# Side-chain swaps in a minibinder for an archaeal nickel-responsive regulator

The target was a nickel-responsive regulator from Archaea, possibly a single domain of it. Its site was mostly helical, with hydrophobic side chains flanked by arginines and lysines.

Target sequence: MSTTVEIKGEFETKIKQLIDAGLYGNIAEAVRDALRHLLKDYDPKEIAVALYKQEKISLAKAASIAGVSLTAMKKILMEKGINPRLGVEGVRELNEDYEALKGTED

Starting binder, 73 residues: SEIIEAAEASLEAIKEEAKENGLTEKEFEKAITAAIILLIELIFGGKVSEEEEEELLDAFEAFTLEMQRELNQ

Modelled complex:
């Protein structure tokens, strides 16, 4: 049994249910309830890992969602067998980290 | 609040990008996914009050209804 695979599949299923519900009418209420479920039942670190693995968010966004430093987020990803992206994507992620630090003013 | 204003501006940008690409079911799904990720980041990464959380969900609901209406036209 793989708990990592099960959590990932459940998260993807909820996103797909939200999208499908939008095509059939009551997406707003379905999405609100599903987001509350996500926020209540899932660890932010697990959400950040899942979204990063699916290439939906940058490392900086993953760290923000997880509520940890960039260094801590890299460590979390590596412990789960996910290598941070390198090369051109690594440069892009570093730039996003820099912009996040500059944008500490609201 | 500034968090709500930022969220609404970001949702508007997501909507405009989807319309520029041609609003298909695929672009609709991308837009909804981007909006969900935005809300997750704001709620977990920002220090939002319970009232602000409800306002963010209301903004997302309005965005979703608007996108759905445009897709179904």

Initially, the binder's second helix lay against target residues including L35, L39, I47 and I65, while its third ran past target A28, V31 and R32. All structures and binding outcomes here were computed, not measured. Each design was compared with the working design, the best so far, and every swap was in the binder.

## L39F + Q68L

L39F + Q68L was computed to be unfavorable. Binder L39 had packed against target L35, and Q68 had hydrogen-bonded to the backbone of target G22. Leucine cannot make that side-chain bond, but with no reliable pose, neither swap could be singled out.

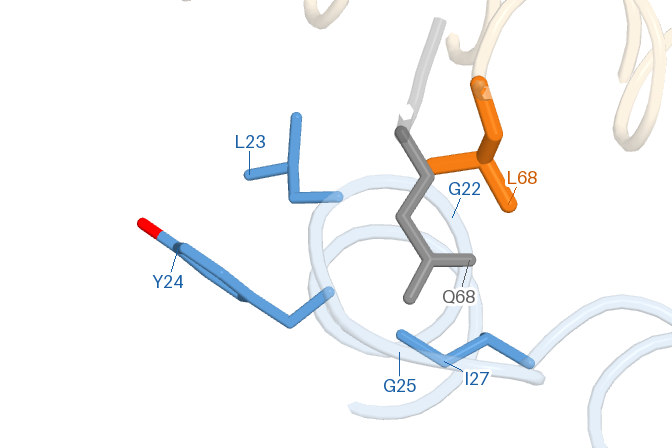
Q68L beside target G22, L23 and I27, with the old side chain gray, the new one orange and target residues blue. Only one of the repeated predictions is pictured each time, with dashes for its possible hydrogen bonds; a bond that most other predictions lack is treated as absent in the text.

## I40N + L57F

The computed effect of I40N + L57F was unfavorable. Binder I40 had nestled among target L35, I47 and I65, and L57 against target R32 and L35. The placement became uncertain, perhaps because asparagine was too polar for its hydrophobic surroundings or phenylalanine too bulky.

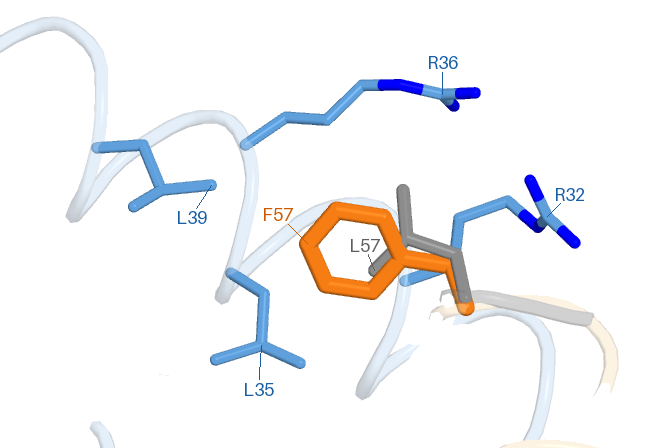
L57F laid onto the earlier pose, near target R32, L35 and R36.

## F60D + E61R

F60D + E61R was computed to be unfavorable. Binder F60 had covered target V31, while E61 touched target A28 and formed a salt bridge with R32. No dependable pose emerged; charge on a hydrophobic patch and arginine facing arginine were both plausible causes.

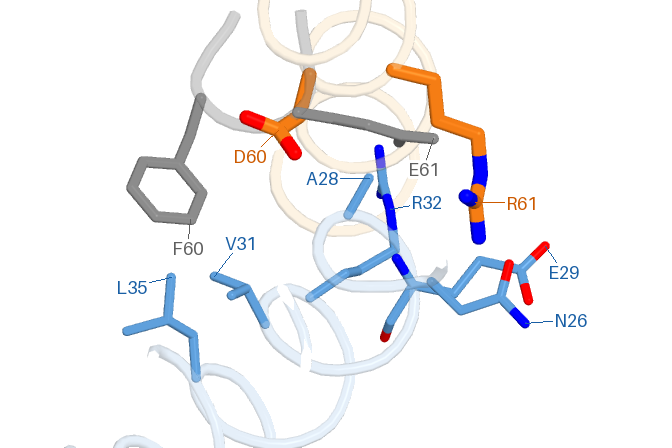
F60D + E61R laid onto the earlier pose, near target A28, V31 and R32.

## E61Q

E61Q was computed to be about neutral and was not kept. Glutamine still rested on target A28 and replaced the salt bridge to target R32 with a hydrogen bond, suggesting that a polar group of the same reach could serve without the charge.

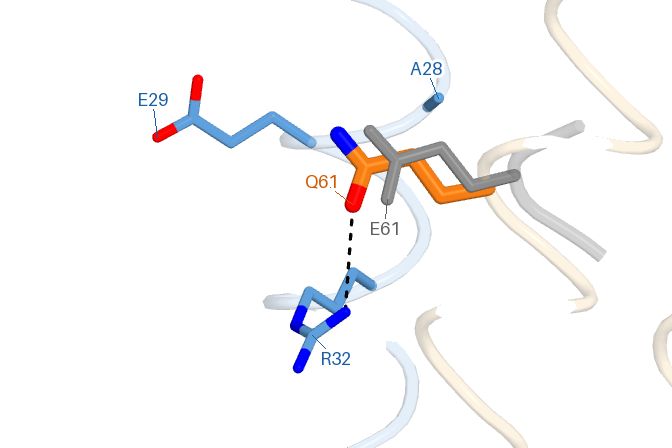
E61Q beside target A28, E29 and R32.

## I37F + L57Q

For I37F + L57Q, the computed result was unfavorable. Binder I37 had lain against target K56 and I57, and binder L57 against target R32 and L35. Added bulk at the first position or polarity at the second may explain why the binder could not be placed reliably.

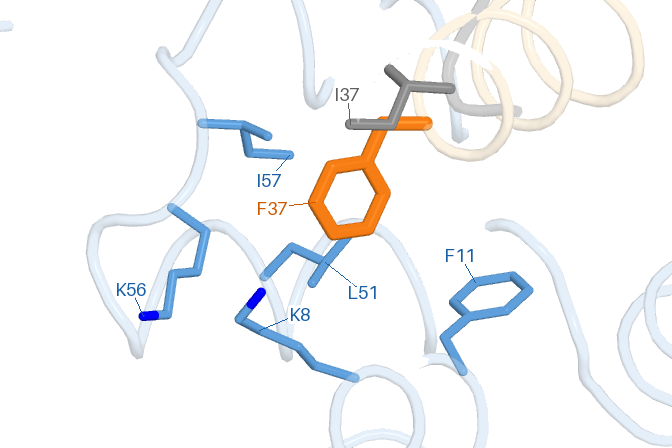
I37F near target L51, K56 and I57.

## I37F + E61D

I37F + E61D was computed to be unfavorable. The pose was unresolved. Aspartate kept the charge of binder E61 but had less reach toward target R32. The ring at binder 37, beside target K56 and I57, was also suspect, though never tested alone.

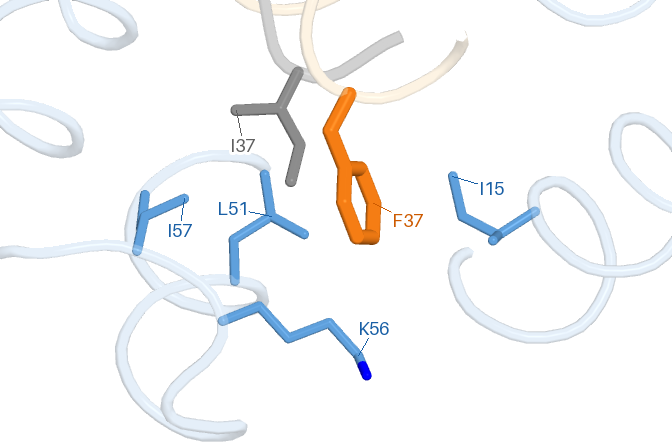
I37F near target I15, K56 and I57.

## G45Y + E61Q

Together, G45Y + E61Q were computed to be unfavorable. Binder G45 had only grazed target S64, and the new design had no trustworthy pose. Since E61Q alone had been neutral, tyrosine was the likelier cause, perhaps too large for the space glycine left.

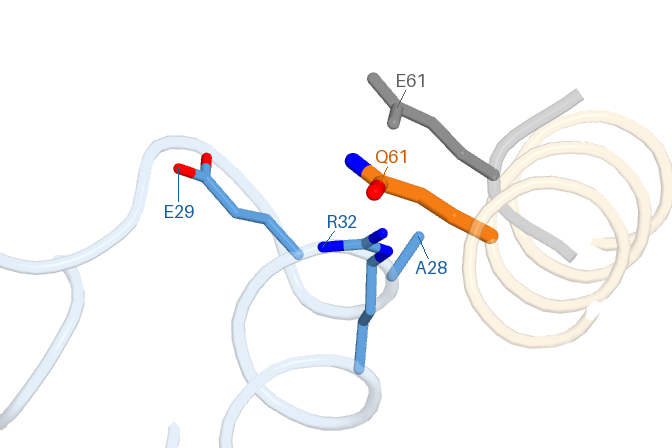
E61Q with target A28, E29 and R32.

## L57S

On its own, L57S was computed to be unfavorable. Serine is too small and polar to reproduce leucine's packing on target L35 and R32, and no convincing pose remained. With the earlier phenylalanine and glutamine designs, this suggested a need for a medium-sized aliphatic side chain.

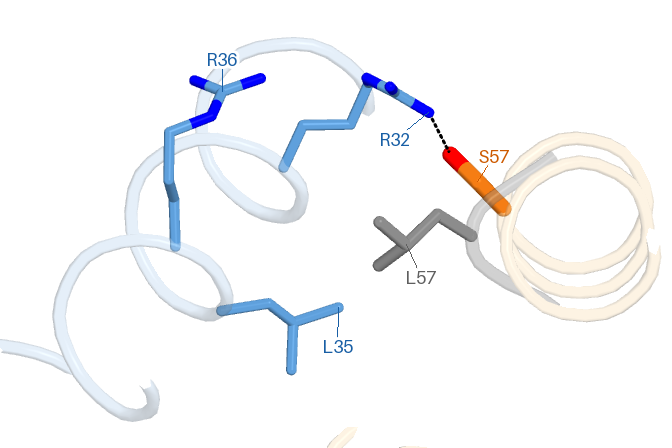
L57S near target R32, L35 and R36.

## E41W + E54W

The pair E41W + E54W was computed to be unfavorable. Binder E41 had leaned on target K61 and I65, and E54 had formed salt bridges with target R32 and R36. The pose became uncertain, plausibly because bulky neutral rings replaced acids that complemented these basic residues.

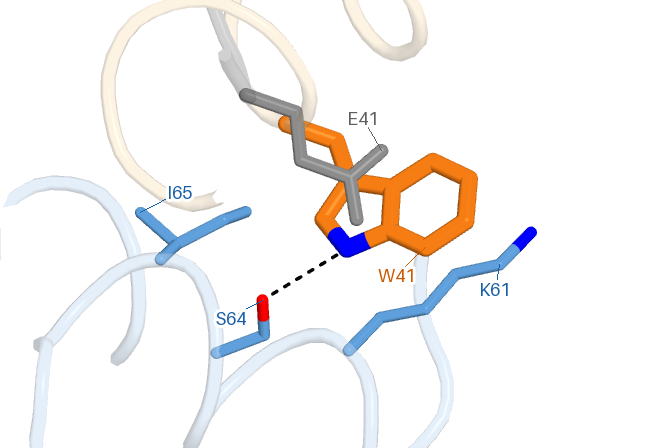
E41W near target K61, S64 and I65.

## I43V + F44Y

I43V + F44Y was computed to be favorable and became the working design. Valine kept the contact with target L39. Tyrosine retained phenylalanine's packing on target L39, P44, I47 and I65, and added a hydrogen bond to that leucine's backbone. Binder F28, I32 and I36 also gained contacts with target G22, I19 and L18, respectively. Neither swap could be credited alone.

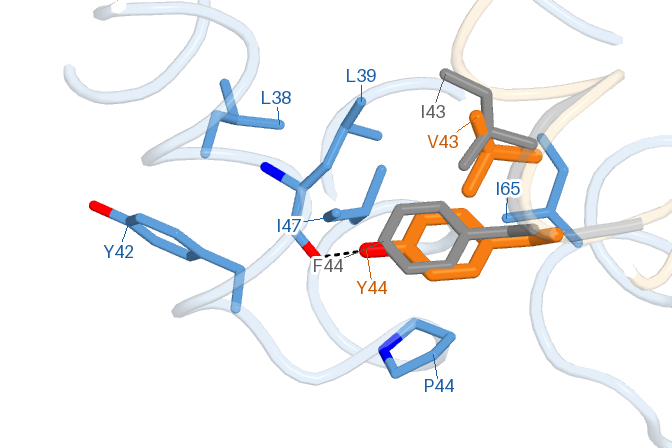
I43V + F44Y among target L39, P44, I47 and I65.

## L39E + Y44F

The computed outcome of L39E + Y44F was favorable, and both swaps were carried forward. Glutamate still packed on target L35, presumably through its methylene groups. The restored phenylalanine kept the ring contacts but lost the hydrogen bond, which therefore seemed dispensable. These contacts did not explain the gain.

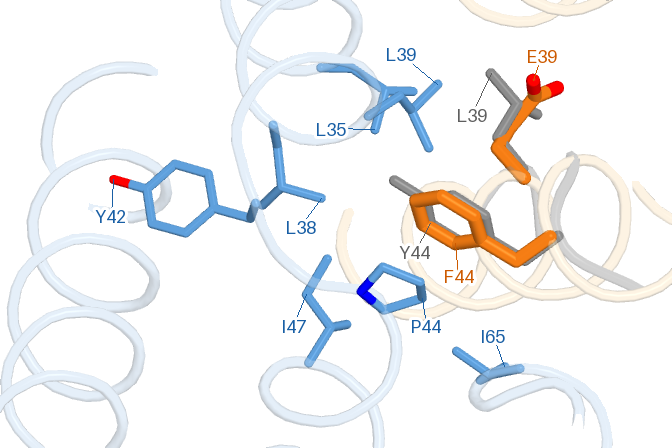
L39E + Y44F near target L35, L39, P44 and I47.

## T33E

T33E was computed to be strongly favorable and joined the working design. Threonine had scarcely reached target I19. Glutamate packed against target I19 and K56 and formed a salt bridge with the lysine, so its length and charge probably both helped.

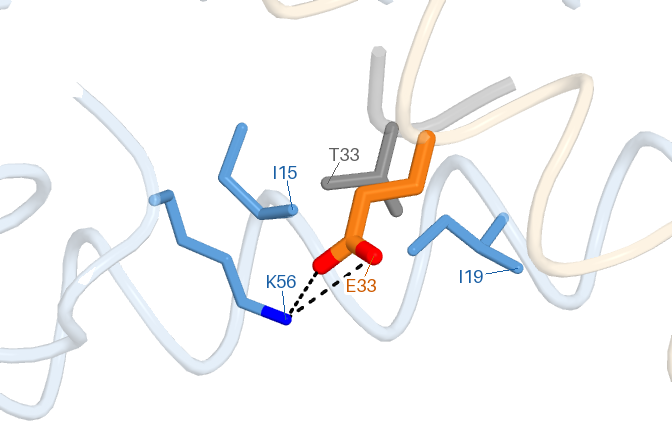
T33E beside target I15, I19 and K56.

## E33D + T64I

E33D + T64I was computed to be strongly unfavorable. Aspartate, one methylene shorter, held no stable target contact, giving up both I19 and K56. Isoleucine packed on target A28 and V31, as threonine had. Contacts with target L23 and L51 also disappeared, although binder V43 gained one with target L39. Lost reach at binder 33 was the likelier cause, but was not isolated.

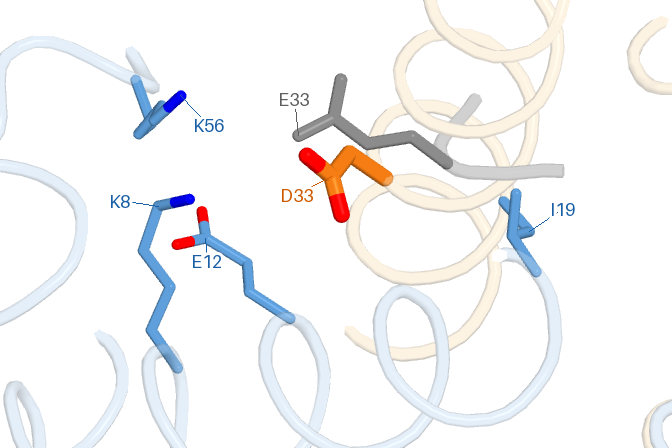
E33D near target E12, I19 and K56.

## I36L + L71Y

For I36L + L71Y, the computed effect was strongly unfavorable. Binder 36 switched from target L18 to L35, while tyrosine lost binder L71's marginal contact with target L23. The pose shifted, pulling binder E29 off target L23 and binder I37 off target L51 and K56. Altered branching at 36 may have changed how the helix sat, though tyrosine could have contributed.

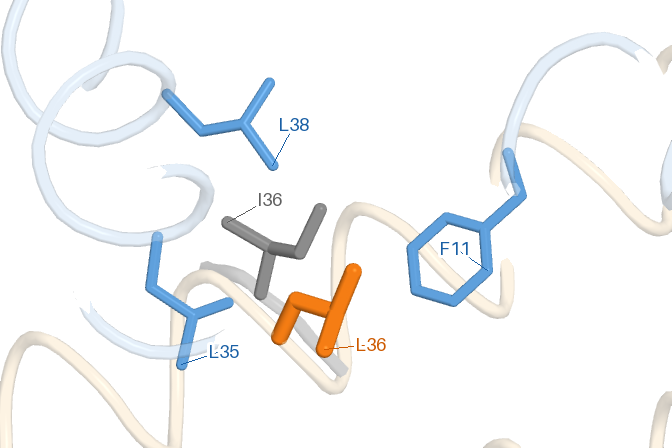
I36L near target F11, L35 and L38, with the old binder laid onto the new pose.

## F28Q + F60W

F28Q + F60W was computed to be strongly unfavorable. In the working design, binder F28 covered target G22 and L23, and F60 lay against target V31, R32 and L35. No reliable pose was found, possibly because glutamine offered too little hydrophobic surface or tryptophan needed too much room.

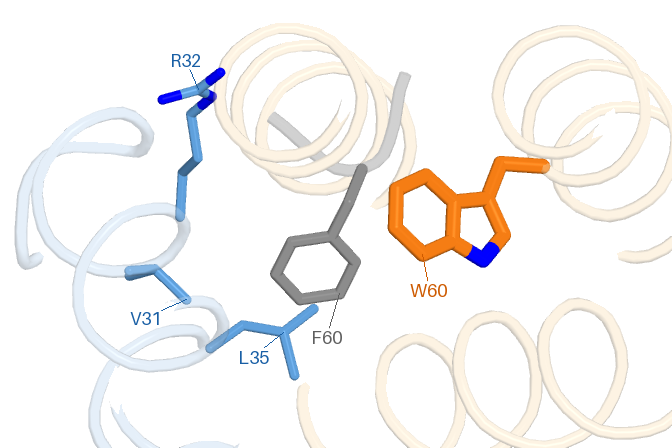
F60W laid onto the earlier pose, near target V31, R32 and L35.

## I36K + D58E

The computed result for I36K + D58E was strongly unfavorable. Binder I36 had packed on target L18, and D58 had paired with target R32. The binder's placement became uncertain. Glutamate preserved the acid, so lysine's charge in hydrophobic surroundings seemed the likelier problem.

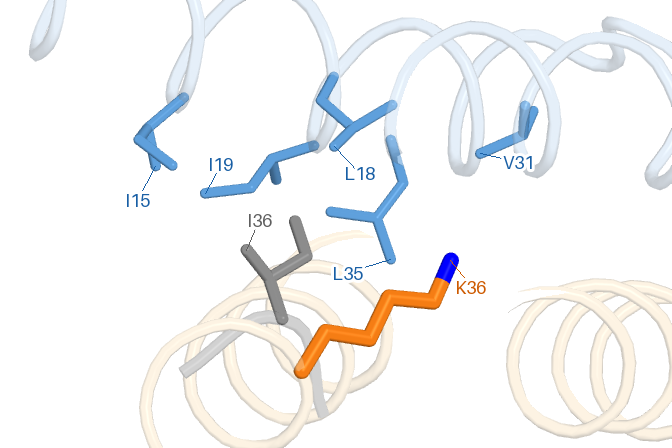
I36K laid onto the earlier pose, among target I15, L18, I19 and L35.

## G45V + Q68E

G45V + Q68E was computed to be unfavorable. Valine packed on target S64, which glycine had only brushed. Binder 68 traded hydrogen bonds to the backbone of target G22 and N26 for bonds to I27 and A28, packing against those two and Y24. Contacts appeared with target F11, L38 and L39, but binder E25 and F28 left target L23, and F28 also left G22. Those losses may have outweighed the additions.

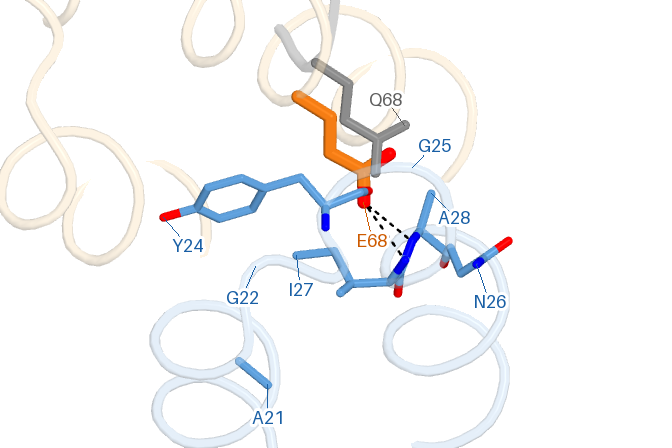
Q68E near target G22, Y24, N26, I27 and A28.

## The best design

The best design carried T33E + L39E + I43V, with F44 restored. It was computed to be far more favorable than the start, and its predicted interface was confident.

Final binder: SEIIEAAEASLEAIKEEAKENGLTEKEFEKAIEAAIILEIELVFGGKVSEEEEEELLDAFEAFTLEMQRELNQ

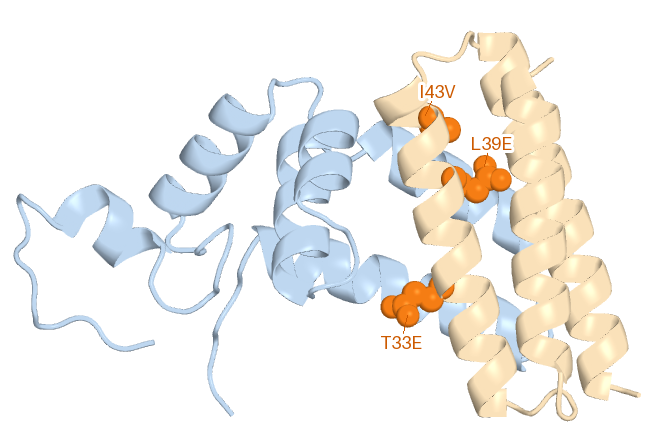
The final complex, with the target pale blue, the binder pale orange and side chains differing from the start as orange spheres.

## What this target wants

The predictions favored a hydrophobic center: binder I36 on target L18, I37 on L51 and K56, I40 and F44 on I47 and I65, and L57 and F60 on L35. Binder F28 covered target L23, and Q68 hydrogen-bonded to the nearby backbone. Support for most of these came from contacts and paired swaps; L57 was tested alone.

Around that center, the predictions favored acids able to reach the target's basic residues. The clearest case was glutamate at binder 33, spanning target I19 and K56. Binder E41 paired with target K61, E54 with R32 and R36, and D58 and E61 with R32, although glutamine served about as well at 61.

The predictions argued against a small polar residue at binder 57 and, less directly, against shortening E33, enlarging G45, placing charge at 36 or 60, or putting larger rings at 37, 57 or 60.